# Fitting a minibinder to a DUF2378 family protein

This site mixes greasy side chains with charged and polar ones, so a binder must cover methionine, valine and proline without stranding a charge nearby. The target is a DUF2378 family protein from Chloroflexota, possibly a single domain of it.

Target: MPIAYTSFEPNVEVIGQNLLSFIQNVNAEHIEPVLRKYGLAVIEPEKWYPLQQWLDVLSDLAIQSGGMFDLVAIGAAISQTALMPPEVEKMPFEQFLFLVNDVYQMQHRNGKAGEVKVEKIADQHMKIVVRVPYPDDLEYGTTYGFAHRFLPKGTKILVEYDPSLKRRDQGGESTTIHVTWE

Starting binder, 67 residues: MRDDDDDDDEEAIEFVRELAERLKKRFGGDDEEEAFAVALMQVYYRFGDNPEILEELIEIVREYFRR

Predicted complex (target, then binder):
Amino acid sequence: MPIAYTSFEPNVEVIGQNLLSFIQNVNAEHIEPVLRKYGLAVIEPEKWYPLQQWLDVLSDLAIQSGGMFDLVAIGAAISQTALMPPEVEKMPFEQFLFLVNDVYQMQHRNGKAGEVKVEKIADQHMKIVVRVPYPDDLEYGTTYGFAHRFLPKGTKILVEYDPSLKRRDQGGESTTIHVTWE
Amino acid sequence: MRDDDDDDDEEAIEFVRELAERLKKRFGGDDEEEAFAVALMQVYYRFGDNPEILEELIEIVREYFRR
């Protein structure tokens, strides 16, 4: 069944740097035709774009083939290459995760964009409940990428969708992701 | 020479001031350290590749949050 990503409200906008962070981590020859199709051939990092316009690009990419656009890999690359201030880079991973929703909210405007709720389950076990219009695998990938970036080198990381819950891409209300590490 | 980018600088400065204000309202005066961290993340995220203005914007964020 084709996946169609839809903004929760019609007037929500997203900052252009969000689009660029994705685009910069994808093969340009493969994504440029899709960007042009949806009127996004030129993107400025400080400009606001209709969120639905961007979600239409993501929906089109999902139809074309998951093999060409590995959303988990793209999400991980976005998280690993994001420029960050020193004050944030030195935070414990668990503390950083509690900032993610605030960052998400500041990257959107003009309505409800969704939310990311973080809970510590136990030492070295975080639960992340994502209620956003973006693809699940992109959120999975960014979660892994942040864990890999913040945790000590050589840490063994496991990221899993909660197997007892239906994800948003499966018709569920939210997507629950568990991060555990050694 | 310092005047070439004044309009672009003013737009970036206004963006950062509005961002800082949105964050202060969102945190309500609690957890200002976290609000400051998020503000810096947004400045780096949007302007990190532009060193000419990045340091100015960082100082605006520091001043707004008294850091």
């Amino acid at each position: 069944m084709p996946i169609a990503y839809t903004s929760f409200e019609p007037n929500v906008e997203v900052i252009g740097q969000n689009l660029l962070s994705f685009i910069q981590n994808v093969n340009a020859e493969h994504i440029e035709p899709v960007l042009r199709k949806y009127g996004l051939a030129v993107i400025e990092p400080e400009k606001w774009y209709p969120l639905q316009q961007w979600l239409d690009v993501l929906s089109d990419l999902a139809i074309q083939s998951g093999g060409m656009f590995d959303l988990v890999a793209i999400g991980a690359a976005i998280s690993q290459t994001a420029l960050m201030p020193p004050e944030v880079e030195k935070m414990p991973f668990e503390q950083f995760l509690f900032l993610v929703n605030d960052v998400y909210q500041m990257q959107h405007r003009n309505g409800k964009a969704g939310e990311v709720k973080v809970e510590k389950i136990a030492d070295q076990h975080m639960k992340i409940v994502v209620r956003v219009p973006y693809p699940d695998d992109l959120e999975y990938g960014t979660t892994y990428g942040f864990a890999h970036r913040f945790l000590p080198k050589g840490t063994k990381i496991l990221v899993e969708y909660d197997p007892s819950l239906k994800r948003r891409d499966q018709g569920g209300e939210s997507t629950t992701i568990h991060v555990t590490w050694e | 020479m310092r005047d070439d980018d004044d309009d672009d600088d003013e737009e970036a400065i206004e963006f950062v001031r509005e961002l800082a204000e949105r964050l202060k309202k969102r945190f309500g005066g609690d957890d200002e350290e976290e609000a400051f961290a998020v503000a810096l993340m947004q400045v780096y995220y949007r302007f990190g590749d532009n060193p000419e203005i990045l340091e100015e914007l960082i100082e605006i964020v520091r001043e707004y949050f008294r850091r």

All structures here are predictions, and every shift in binding is computed from them, not measured. Each mutant is compared with the reference, the best design up to that point. Changes are always in the binder.

## A37L and D49K

A37, in helix 2, only grazes the target's V88, M91 and L99, while D49, in a loop, brushes its L83. This mutant is expected to enhance affinity greatly and becomes the reference. L37 rests against V88, plausibly filling hydrophobic space that alanine leaves empty. K49 hardly reaches the target's Q24 and L83, though its reversed charge could also contribute.

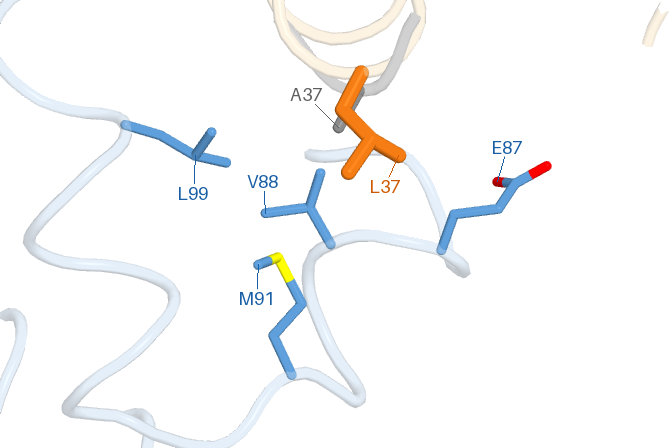
A37L beside target E87, V88, M91 and L99, with the old side chain gray, the new one orange and target residues blue. These views use one predicted model apiece and draw its polar contacts as dashes; the text counts only contacts that most of the models share.

## L19W, R26Q and Q42F

L19 in helix 1 and Q42 in helix 2 both lean on the target's M106. R26, in helix 1, forms a salt bridge with target D102 and lies against Q105. The changes are predicted to impair binding severely, leaving no reliable pose. Glutamine cannot supply the charge, and the aromatic rings may crowd M106.

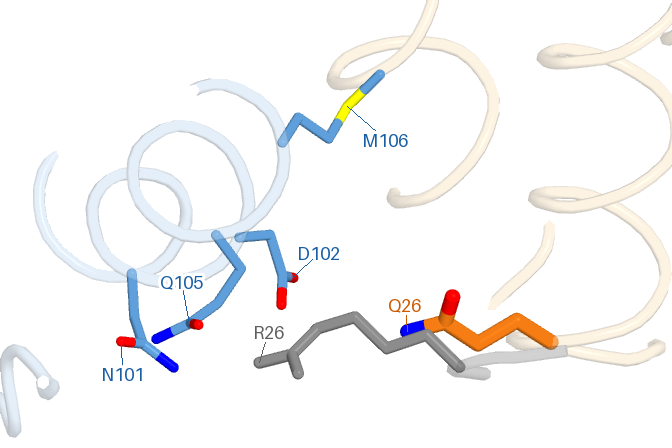
R26Q with target N101, D102, Q105 and M106.

## R22N and Y44L

R22, in helix 1, hydrogen-bonds to the target backbone at Q105 and H108 and touches M106. Y44, in helix 2, covers target M84, P85 and P86. The mutant scores far below the reference and cannot be placed with confidence. Asparagine is probably too short for those backbone bonds, and leucine lacks a flat ring to lay against proline.

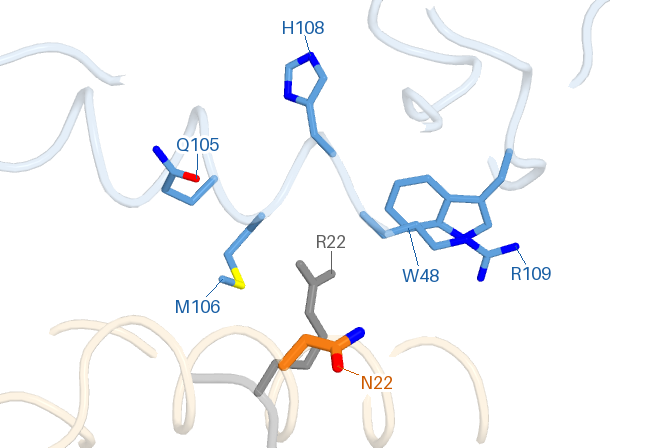
R22N, laid onto the earlier design's pose, near target W48, Q105, M106, H108 and R109.

## Y45P and R46E

In helix 2, Y45 contacts the target's Q17 and hydrogen-bonds to N18 and S21, while R46 touches target I15 and bonds to the M106 backbone. A steep loss of binding is predicted, with no trustworthy pose. Proline may distort the helix, and glutamate may be repelled by the target's own E46.

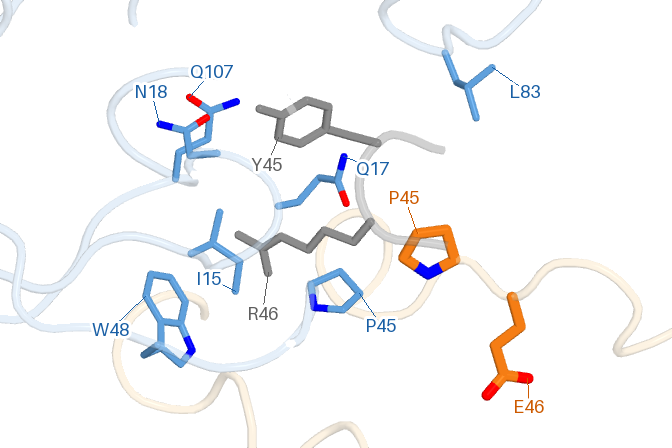
Y45P and R46E, laid onto the earlier design's pose, among target I15, Q17, N18, P45, W48, L83 and Q107.

## L19F and E34M

L19 sits on the target's M106. E34, in helix 2, touches target L99, close to the like-charged D102. This pair is expected to reduce affinity. Both new residues keep their packing partners, but the binder's R26 leaves Q105, M41 trades P85 for M84, and Y45 loses its bond to N18. The interface seems to shift, outweighing any relief of charge repulsion.

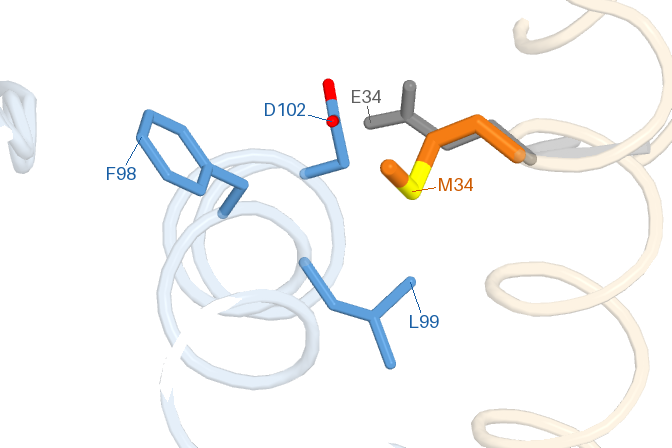
E34M beside target F98, L99 and D102.

## R26I and R46S

R26 pairs with the target's D102, and R46 reaches its I15 and M106 backbone. Replacing both is predicted to diminish binding sharply, and the pose becomes uncertain. Isoleucine would leave D102 without its countercharge, although serine's share of the damage is unknown.

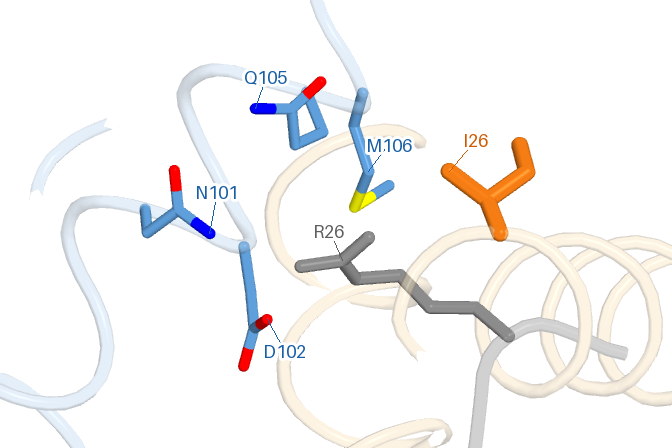
R26I with target N101, D102, Q105 and M106.

## R26Y and Y44V

R26 meets target D102 and Q105, while Y44 spans M84 to P86. The result scores far below the reference, without a dependable pose. Tyrosine cannot form the salt bridge, and valine offers less surface and suits a helix poorly. Either could be responsible.

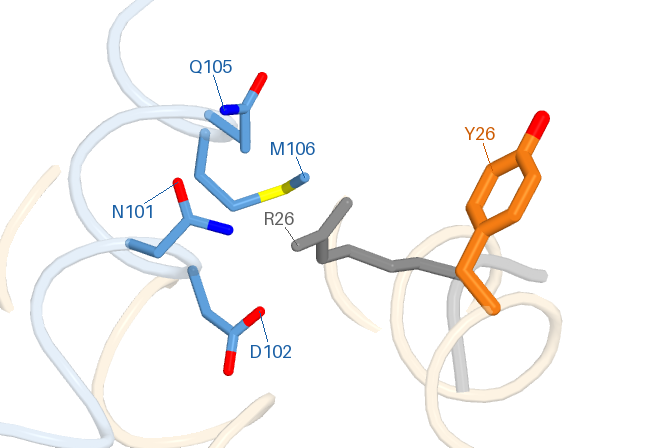
R26Y, laid onto the earlier design's pose, near target N101, D102, Q105 and M106.

## Y44I and K49Y

Y44 lies over the target's M84, P85 and P86, whereas K49 just skims Q24 and L83. Affinity is expected to fall heavily, and no convincing complex emerges. Losing the ring at 44 is the likelier cause, since leucine and valine there also accompany large losses, but none is tested alone.

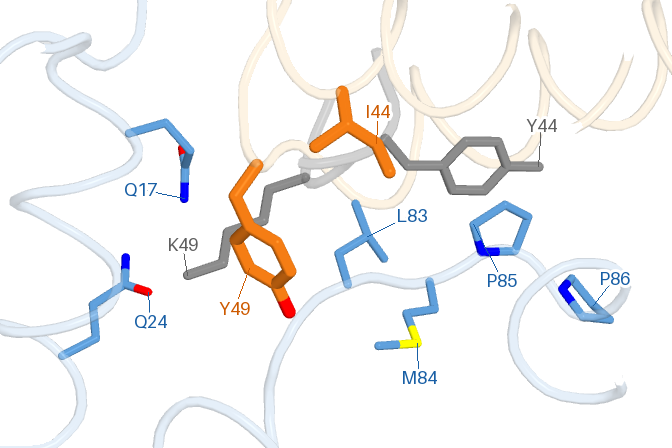
Y44I and K49Y among target Q17, Q24, L83, M84, P85 and P86.

## R46T and L54M

R46 engages target I15 and the M106 backbone. L54, in helix 3, has no stable contact with the target. This mutant is predicted to boost binding substantially and becomes the reference. T46 settles against target P45 and E46, M54 stays off the interface, and L37 loosens from V88. Arginine is evidently dispensable at 46. A compact side chain may fit better, or methionine may adjust the binder's own packing.

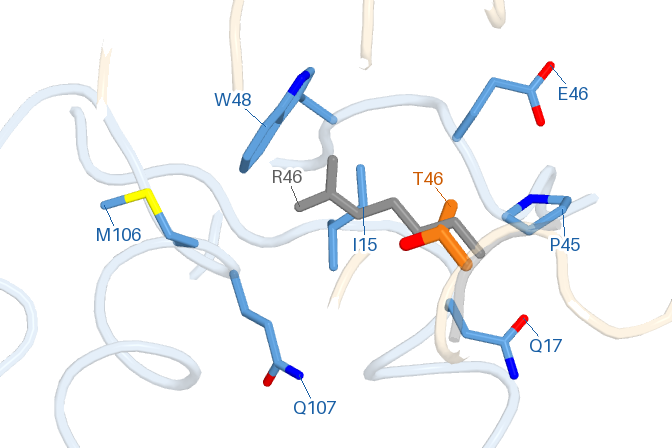
R46T amid target I15, Q17, P45, E46, W48, M106 and Q107.

## E52P and R67Q

Neither E52, in helix 3, nor the terminal R67 holds a steady contact with the target. The mutant scores about level with the reference and is not kept. The new residues also stay clear of the target, consistent with the unchanged prediction.

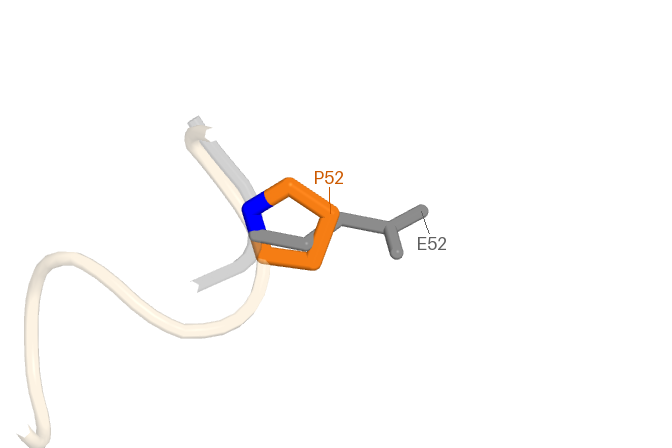
E52P, with no target residue close enough to draw.

## R26Y and Q42I

R26 bridges to the target's D102, and Q42 rests on its M106. Together the changes are predicted to impair binding badly, with no credible pose. The missing positive charge is again a suspect, though this pair cannot separate it from the isoleucine.

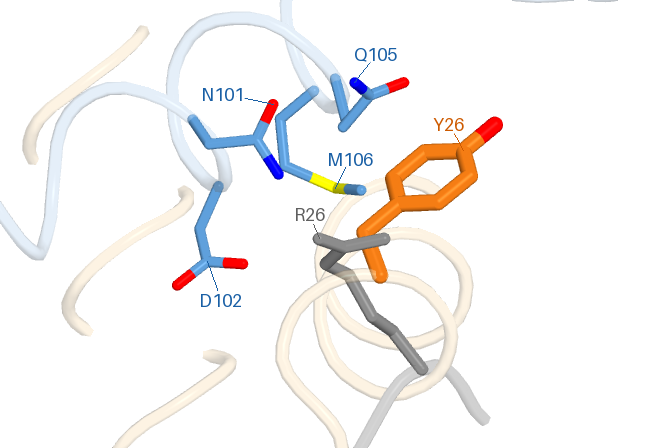
R26Y, laid onto the earlier design's pose, beside target N101, D102, Q105 and M106.

## E14R, R26Y and Q42I

The same changes at the D102 and M106 contacts now come with one at E14, a helix 1 residue with no lasting target contact. This mutant also scores far below the reference and lacks a reliable pose. An arginine elsewhere on the helix apparently cannot compensate.

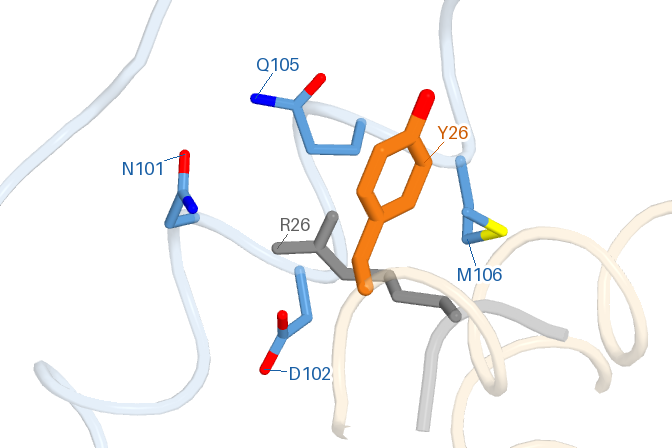
R26Y, laid onto the earlier design's pose, with target N101, D102, Q105 and M106.

## E18F, L23I and Y45A

In helix 1, E18 forms a salt bridge with target R109 and L23 touches M106. Y45 contacts target Q17, N18 and Q107 and hydrogen-bonds to S21. The combination is expected to reduce affinity drastically, and its placement is unresolved. A charge pair and the tyrosine's contacts are removed, and branched isoleucine may fit M106 poorly. The blame cannot be apportioned.

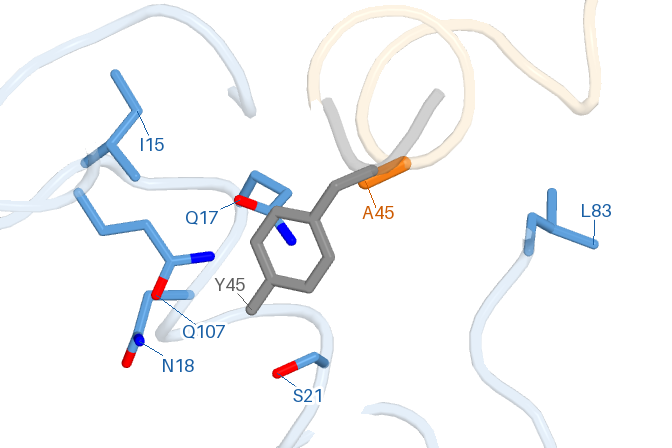
Y45A among target I15, Q17, N18, S21, L83 and Q107.

## R26V and F47R

R26 pairs with target D102, and F47, in helix 2, lies against target E46. Predicted binding drops steeply, and no firm pose remains. Arginine at 47 might seem to suit a glutamate, but any benefit fails to offset the likely cost of losing the D102 salt bridge.

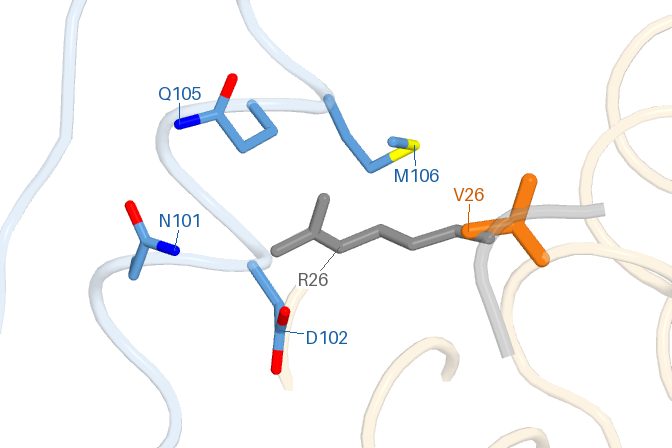
R26V, laid onto the earlier design's pose, near target N101, D102, Q105 and M106.

## D30K, Q42I and Y45G

D30, in a loop, has no steady target partner. Q42 touches target M106, and Y45 engages Q17, N18, S21 and Q107. This mutant is predicted to improve binding and becomes the reference.

I42 keeps the M106 contact with a fully nonpolar side chain, G45 only brushes target Q17 and L83, and K30 gains no partner. The binder's L37 regains V88 and M41 adds M84, while E18 loses its bridge to R109. Helix 2 may seat more snugly without the tyrosine, though no change is isolated.

Since Y45 and the E18 bridge can go, their absence alone probably does not explain the earlier losses. Likewise, isoleucine is tolerated at 42 here, which points toward R26Y in the mutants carrying both.

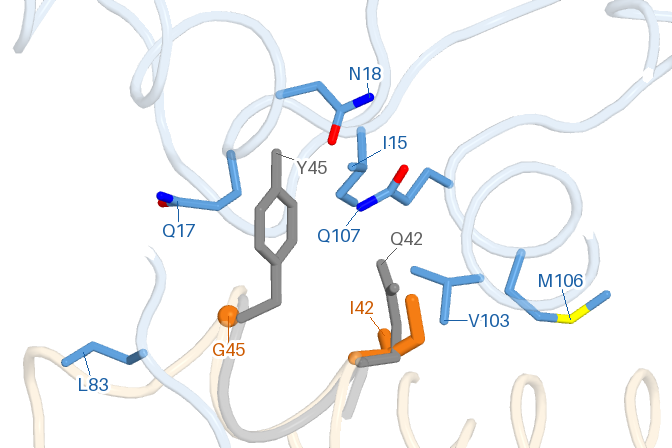
Y45G and Q42I among target I15, Q17, N18, L83, V103, M106 and Q107.

## F27M, E34D and K49S

F27, in helix 1, contacts target D102. E34 touches L99 near that same aspartate, and K49 skims Q24 and L83. Predicted binding is essentially unchanged, so the reference stays. M27 and D34 retain their packing partners, S49 falls out of reach, and M41 lets go of target M84. These positions appear fairly tolerant.

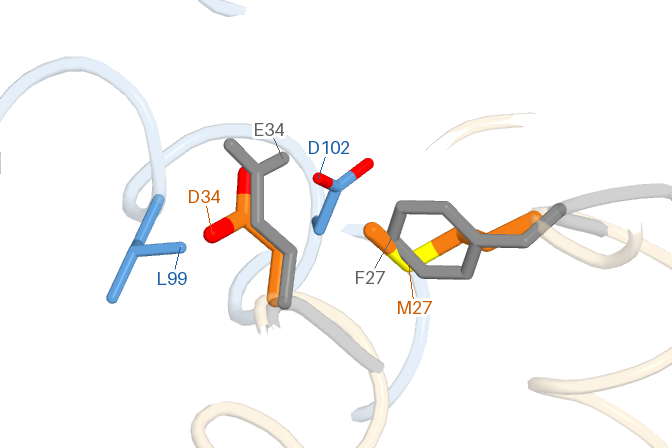
E34D and F27M beside target L99 and D102.

## R26Y and I53L

R26 holds target D102 and Q105, while I53, in helix 3, makes no consistent target contact. The mutant scores far below the reference, with no dependable pose. Because the change at 53 is conservative and off the interface, this is the clearest hint that R26 matters.

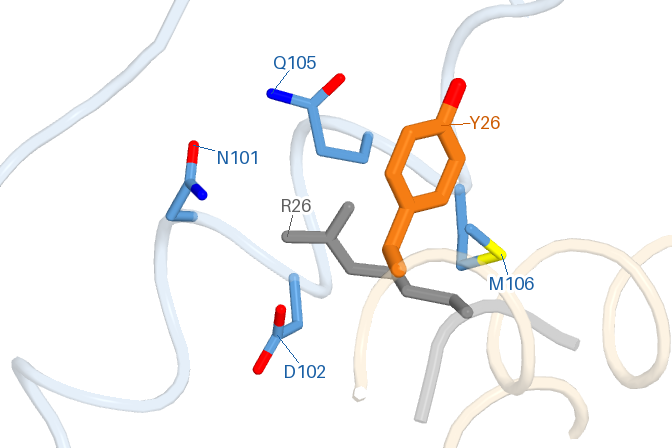
R26Y, laid onto the earlier design's pose, next to target N101, D102, Q105 and M106.

## The final design

The best design carries D30K, A37L, Q42I, Y45G, R46T, D49K and L54M. It scores far above the start, and its interface is confidently predicted.

Final binder: MRDDDDDDDEEAIEFVRELAERLKKRFGGKDEEEAFLVALMIVYGTFGKNPEIMEELIEIVREYFRR

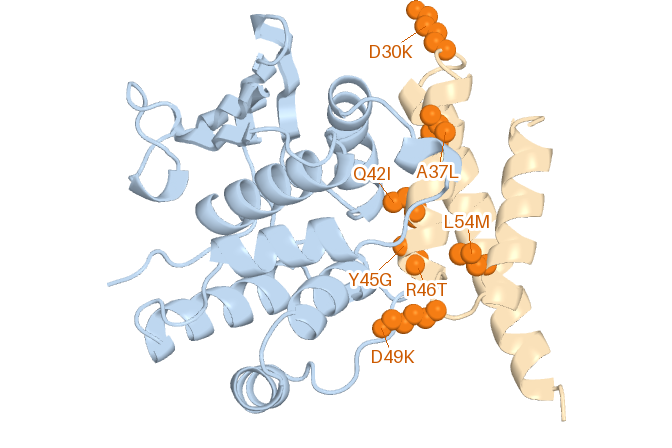
The final complex, with the target pale blue, the binder pale orange and side chains that differ from the start as orange spheres.

## What this target wants

The predictions favor hydrophobic packing flanked by arginines. The binder's L37, V38, L40 and M41 cover the target patch around P85, V88, F96, L99 and V103, while L19, L23 and I42 surround M106. R26 supplies a countercharge for target D102, R22 reaches the backbone at Q105 and H108, and the Y44 ring covers L83 to P86. At the edges, F15 meets target I15 and W48, and E11 and R62 pair with K47 and E87.

Small residues suit 45 and 46 in the combinations that score well, specifically glycine and threonine, but smallness alone guarantees nothing. The predictions argue most strongly against replacing R26, then against aliphatic residues at 44, and more tentatively against aromatics at 19, a shorter side chain at 22 or proline at 45. Every mutant combines changes, so these preferences remain inferences.